Student: The target is very short patch repair endonuclease: MDTLSKEKRSSIMAAVHSKDTTTEFLVRRYLWAQGIRYRVHLADLPGKPDIVIRRWKVAVFIHGCFWHGHENCQRGRLPKSRTKYWRSKVASNKERDRSIVRKLRAEGWRCVVVWECQLRTQRAASITLQLIAGQIQSMRAESRIA
The starting design is an 85-residue minibinder: GLEAELVRFARPVLRAEARREVASGKRSFNAARFIERNLREYRRQARRRFPGQPLSRFEPAVERAMISALAPYFQDNDQLRLFVQ

Predicted starting complex, target first:
């Protein structure tokens, strides 16, 4: 019935209340609680994904909304000062992000991007984490390639 | 039971909204806002369809069903847009 234990839901709640904890730790703790085993800092992969699930070839990126130019997001808006500089900088970052995803996909990887705004509130984090964990676990069930 | 009836009531509405959202061609999608919007509409419709019933007790189950129903529209349509621009 409920695919998430009370312990797993409690872990989400605790992580959301700690604004000093990086969103990376929130995602890592949740995925670990779901039984998803991963590695971090795998230097050989394009873009050095924040979380790597090697056996299923899933790369997870946790993007800051401003730095990566999250569209339709208040946190992704360009500053009003030095707008030309920031527009160019963010555009370059977005092109780099697209290039990284293309390289990973060409090597058989699936890429999951989690935006910081999707983890900002307890409500958003709960929905977001359930969706990405479900996607990753679906990949586990389908594949033995990795 | 009432829980199953409420889930059966909510699921097709969510699927129709998800299909409409995919057809709109939007480049970005906020799943949390989408679910919350649909829960709000569900509350309005369910109150009229199931008057006098303890609807709030079963809202967590309806939400879980909505999240589950949303998943195919992300996977089948390269819906990593929830997580990728």
């Amino acid at each position: 019935m409920d695919t998430l234990s009370k312990e797993k839901r409690s872990s989400i709640m605790a992580a959301v209340h700690s604004k000093d904890t990086t969103t990376e730790f929130l995602v890592r703790r949740y995925l670990w609680a779901q039984g998803i085993r991963y590695r971090v800092h795998l230097a050989d992969l394009p873009g050095k994904p924040d979380i790597v699930i090697r056996r299923w070839k899933v790369a997870v990126f946790i993007h800051g909304c401003f730095w990566h130019g999250h569209e339709n997001c208040q946190r992704g808006r360009l500053p009003k000062s030095r707008t030309k500089y920031w527009r160019s900088k963010v555009a370059s970052n977005k092109e780099r992000d697209r290039s990284i995803v293309r390289k990973l996909r060409a090597e058989g990887w699936r890429c999951v991007v989690v935006w910081e705004c999707q983890l900002r509130t307890q409500r958003a984090a709960s929905i977001t984490l359930q969706l990405i964990a479900g996607q990753i676990q679906s990949m586990r069930a389908e594949s033995r390639i990795a | 039971g009432l829980e199953a009836e409420l889930v059966r009531f909510a699921r097709p509405v969510l699927r129709a909204e998800a299909r409409r959202e995919v057809a709109s061609g939007k480049r970005s999608f906020n799943a949390a806002r989408f679910i919350e919007r649909n829960l709000r509409e569900y509350r309005r419709q369910a109150r009229r369809r199931f008057p006098g019933q303890p609807l709030s007790r079963f809202e967590p189950a309806v939400e879980r069903a909505m999240i589950s129903a949303l998943a195919p529209y992300f996977q089948d349509n390269d819906q990593l847009r929830l997580f990728v621009q």
How does it sit?

Tutor: All structures and effects of sequence changes here are computed, not measured. The binder's second and third helices lay Ala32, Ile35 and Ile67 against a target helix bearing Ala124, Ile127, Gln130 and Leu131. Binder Glu36 and Glu63 form salt bridges with target Arg123. In the binder's tail, Asp78 pairs with target Arg105, while Leu80 and Leu82 rest on target Val112 and Leu131.

Student: Binder Ala31 grazes target Ile127 and Leu131, Phe74 grazes target Gln135, and Pro72 has no steady contact. What is the expected affinity change for A31P+P72R+F74L?

Tutor: An increase, so all three are kept. The binder shifts: Pro31, Leu70 and Leu74 meet target Leu131, Leu74 also hydrogen-bonds through backbone to target Gln135, and Ala71 settles against target Gly134 and Gln135. Better nonpolar packing probably helps, though no single replacement can take the credit.

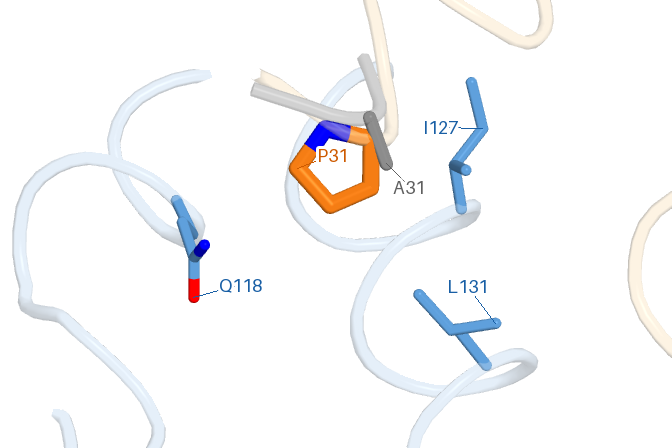
A31P near target Gln118, Ile127 and Leu131, with old side chains gray, new ones orange and target residues blue. The close-ups each come from a single predicted structure, whose polar contacts are dashed; only those that persist from model to model count as bonds in the text.

Student: Binder Leu39 brushes target Arg123, Ile67 lies against target Ile127, Gln130 and Leu131, and Leu70 shares that leucine. Would L39I+I67Y+L70Y be a predicted gain or loss?

Tutor: A large loss, with no reliable pose. Two bulky tyrosines may overcrowd the interface.

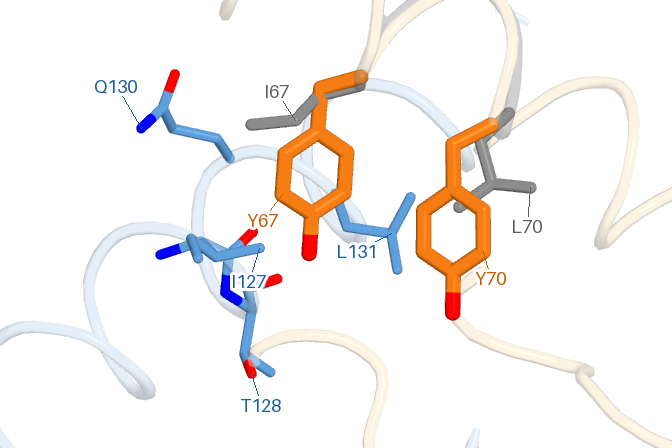
I67Y and L70Y laid onto the earlier pose, near target Ile127, Thr128, Gln130 and Leu131.

Student: Binder Glu63 pairs with target Arg123. Does E63Y reduce predicted affinity?

Tutor: Yes, sharply. Tyr63 lies on target Ile127 and the binder moves, gaining contacts through Phe83 but loosening at Ile67 and Ala71. The ring apparently cannot make up for the salt bridge.

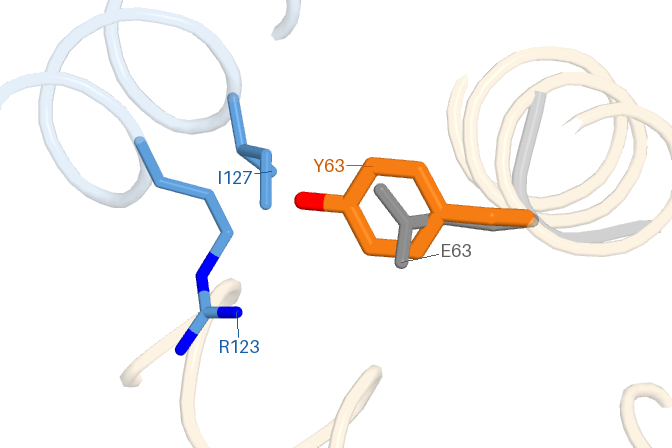
E63Y near target Arg123 and Ile127, with the old binder laid onto the new pose.

Student: Binder Pro31 rests on target Leu131. What change is expected from P31E?

Tutor: A large decrease, and the pose becomes uncertain. Burying a charge against leucine is probably costly.

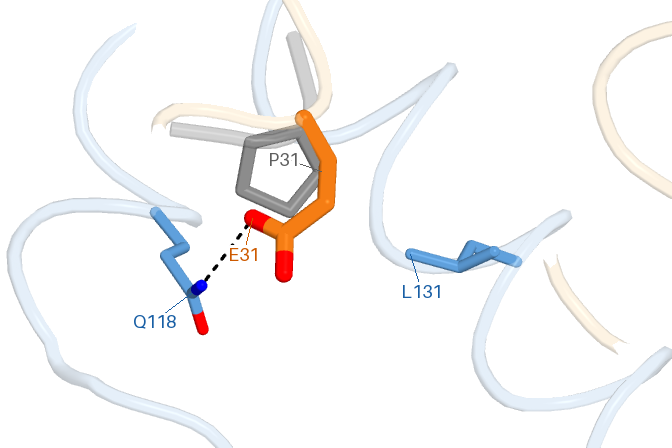
P31E near target Gln118 and Leu131.

Student: In the best design so far, binder Asp78 has no steady contact. Would D78E be a modelled gain or loss?

Tutor: A loss. Glu78 finds no partner either, yet the binder shifts, with Phe83 bonding to target Val113's backbone while Ile67 and Ala71 lose packing. Nothing at position 78 explains that movement.

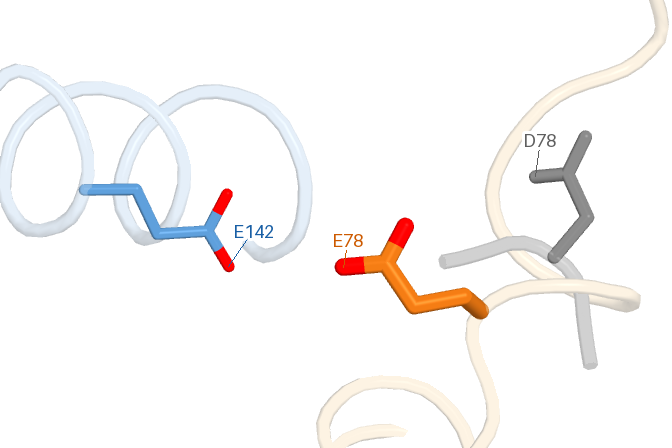
D78E near target Glu142, with the old binder laid onto the new pose.

Student: Binder Gln75 hydrogen-bonds to target Ser138 and Glu142 and leans on Met139. Does Q75V reduce computed affinity?

Tutor: No, it seems to increase, and Val75 stays. It nestles against target Gln135, Ser138 and Met139, while a shift brings binder Leu80 onto target Met139 and Phe83 onto target Val113. Compact packing may be worth more here than hydrogen bonds that water can also supply.

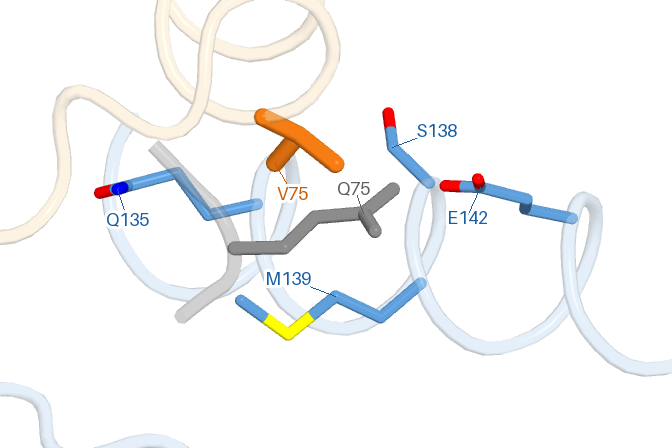
Q75V near target Gln135, Ser138, Met139 and Glu142, with the old binder laid onto the new pose.

Student: Binder Ile67 still touches target Ile127, Gln130 and Leu131. What is expected from I67Y alone?

Tutor: A large decrease, without a dependable pose. The site probably lacks room for a ring. This replacement could account for the earlier triple's result, though that doesn't clear the other two.

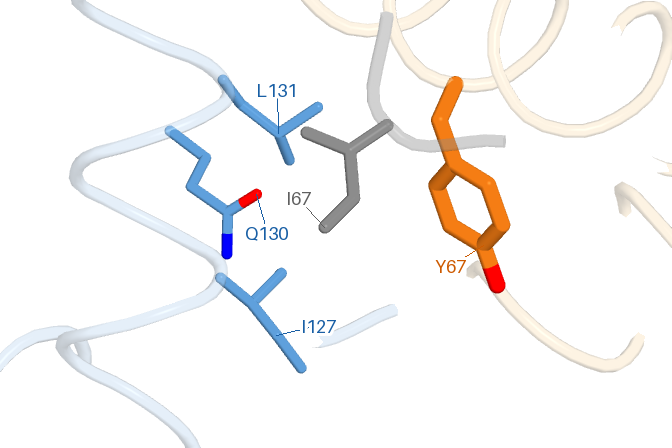
I67Y near target Ile127, Gln130 and Leu131.

Student: Neither Ala18, in the binder's first helix, nor Arg81, in its tail, holds a steady contact. Would A18I+R81Q be a predicted gain or loss?

Tutor: A gain, and both carry forward. Gln81 hydrogen-bonds to the backbone of target Cys111, on a strand, while Ile18 makes no lasting contact. The new bond is a plausible reason, but the effects aren't separated.

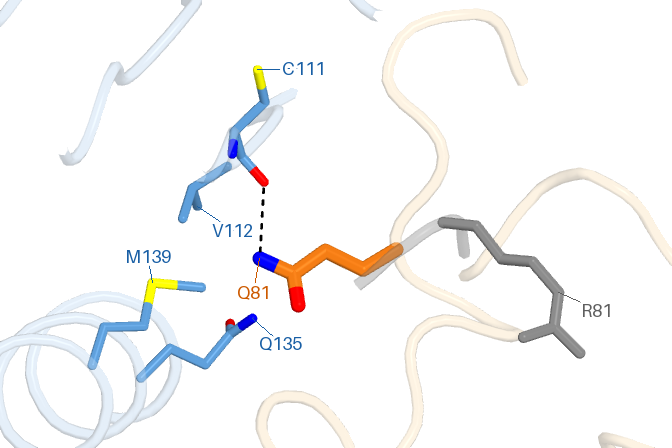
R81Q near target Cys111, Val112, Gln135 and Met139.

Student: Binder Gly1 has no partner, Ala32 touches target Ala124, and Asp76 sits near the like-charged target Glu142. Does G1S+A32I+D76E reduce predicted affinity?

Tutor: No, it seems steady, and the best design so far stands. Ile32 additionally reaches target Gln118 and Ile127, and Glu76 only skims target Glu142, but binder Leu74 loses target Leu131. These changes may offset each other.

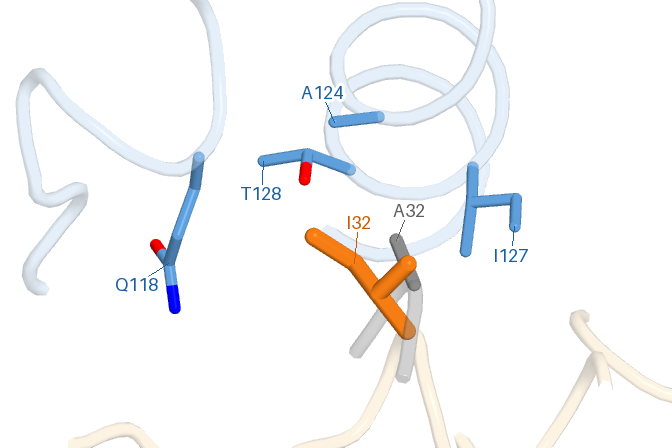
A32I near target Gln118, Ala124, Ile127 and Thr128.

Student: Ala69, in the binder's third helix, has no steady contact. What change is expected from A69V?

Tutor: None to speak of, so it isn't kept. Val69 also stays clear of the target. A salt bridge appears between binder Arg72 and target Glu142, without evident benefit.

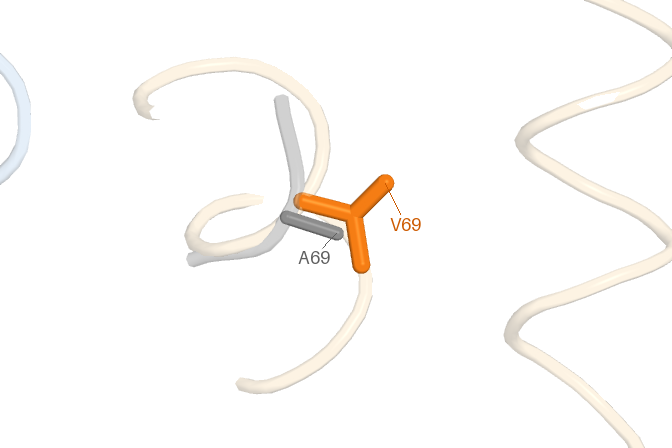
A69V, with no target residue close enough to draw.

Student: Binder Val75 fits against target Gln135, Ser138 and Met139. Would V75L be a computed gain or loss?

Tutor: A loss, although binder Arg72 again pairs with target Glu142. Leu75 keeps target Ser138 and Met139 but loses Gln135, suggesting that shape matters here as well as nonpolar character.

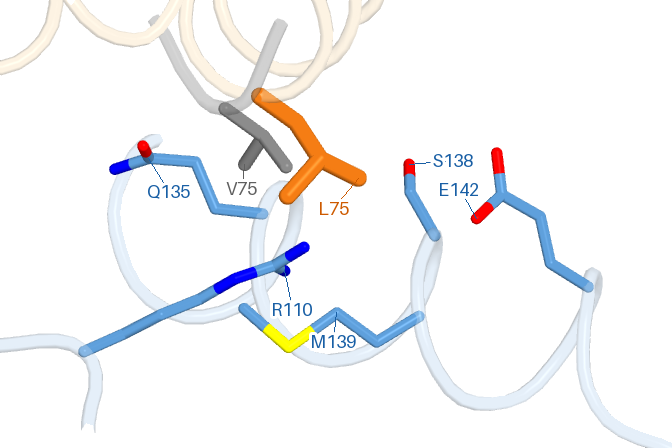
V75L near target Arg110, Gln135, Ser138, Met139 and Glu142.

Student: Binder Asn38 and Gln53 make no lasting target contacts. Does N38G+Q53V reduce predicted affinity?

Tutor: Yes, it seems to decrease. Neither new residue engages the target, so contacts offer no explanation. Glycine might destabilize the binder's second helix.

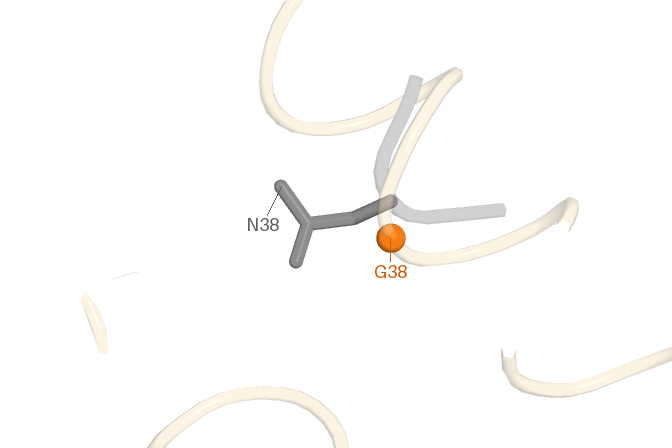
N38G, with no target residue close enough to draw.

Student: Ser28, in a binder loop, hydrogen-bonds to target Glu71's backbone, and binder Ile67 occupies its usual site. What is expected from S28G+I67M?

Tutor: A large decrease. Gly28 loses that bond and merely skims target His70 and Glu71, though binder Arg27 gains one to target Asn72. Met67 keeps isoleucine's partners. The missing hydroxyl, a looser loop or methionine's flexibility could each be responsible.

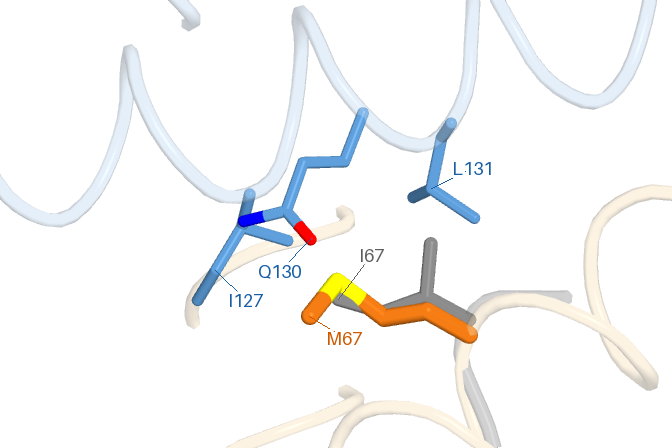
I67M near target Ile127, Gln130 and Leu131.

Student: Glu17, in the binder's first helix, has no target partner. Would E17A be a predicted gain or loss?

Tutor: Neither one, and it isn't adopted. Ala17 has no partner either, so the interface probably doesn't depend on this side chain.

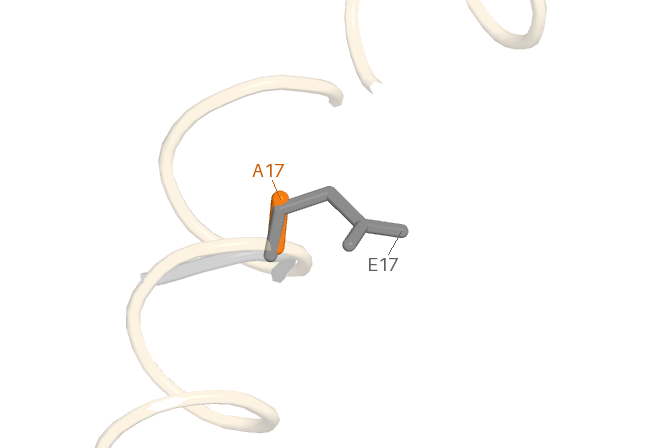
E17A, with no target residue close enough to draw.

Student: Binder Ala32 touches target Ala124, and Leu82 by now has no steady contact. Does A32I+L82A reduce modelled affinity?

Tutor: No, it seems steady, so the best design so far remains. Ile32 again adds target Gln118 and Ile127, while Ala82 stays unengaged. In both combinations, the extra packing brings no net benefit.

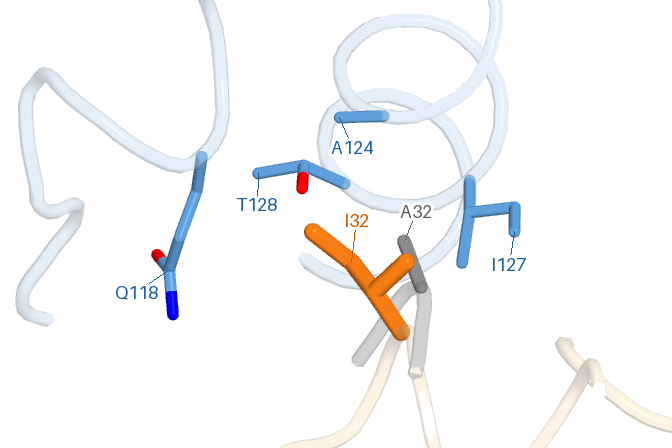
A32I beside target Gln118, Ala124, Ile127 and Thr128.

Student: Binder Arg33 has no target partner, Leu70 rests on target Leu131, and Val75 on target Gln135, Ser138 and Met139. What is expected from R33H+L70I+V75T?

Tutor: A decrease. His33 stays unengaged and Ile70 keeps target Leu131. Thr75 still touches target Ser138 and Met139 and adds hydrogen bonds to target Arg110 and Gln135. Its polarity may suit the patch less well, but the other replacements could be responsible.

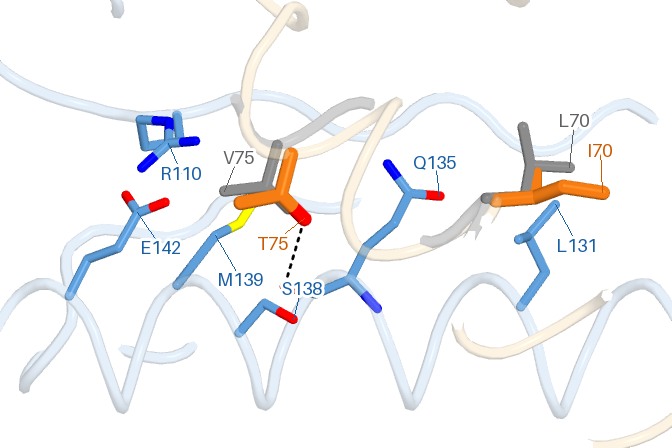
V75T and L70I near target Arg110, Leu131, Gln135, Ser138, Met139 and Glu142.

Student: Which candidate is best overall?

Tutor: The one carrying A18I+A31P+P72R+F74L+Q75V+R81Q, predicted to bind far better than the start, with a confidently modelled interface: GLEAELVRFARPVLRAEIRREVASGKRSFNPARFIERNLREYRRQARRRFPGQPLSRFEPAVERAMISALARYLVDNDQLQLFVQ

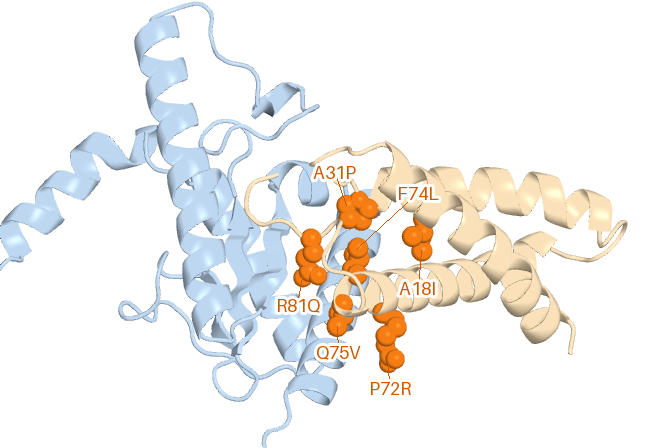
The final complex, with the target pale blue, the binder pale orange and side chains that differ from the start as orange spheres.

Student: What does this target want from a binder?

Tutor: The predictions favor nonpolar side chains of modest size along the target helix from Ala124 to Met139. Binder Pro31, Ile67, Leu70 and Leu74 surround target Leu131, with Ala32 on target Ala124, Ile35 on target Ile127 and Ala71 against target Gly134. At binder position 75, valine does better than glutamine or leucine.

Polar contacts frame that patch. Binder Glu36 and Glu63 pair with target Arg123, while binder Ser28 and Gln81 bond to the target backbone at Glu71 and Cys111. Of these, only Glu63 is changed in isolation.

The predictions argue against tyrosine at binder positions 63 or 67 and glutamate at 31 and, less clearly, against new glycines at 28 or 38. Even a mild replacement without direct contacts, such as D78E, can disturb the pose, and extra contacts count for little if the central packing suffers.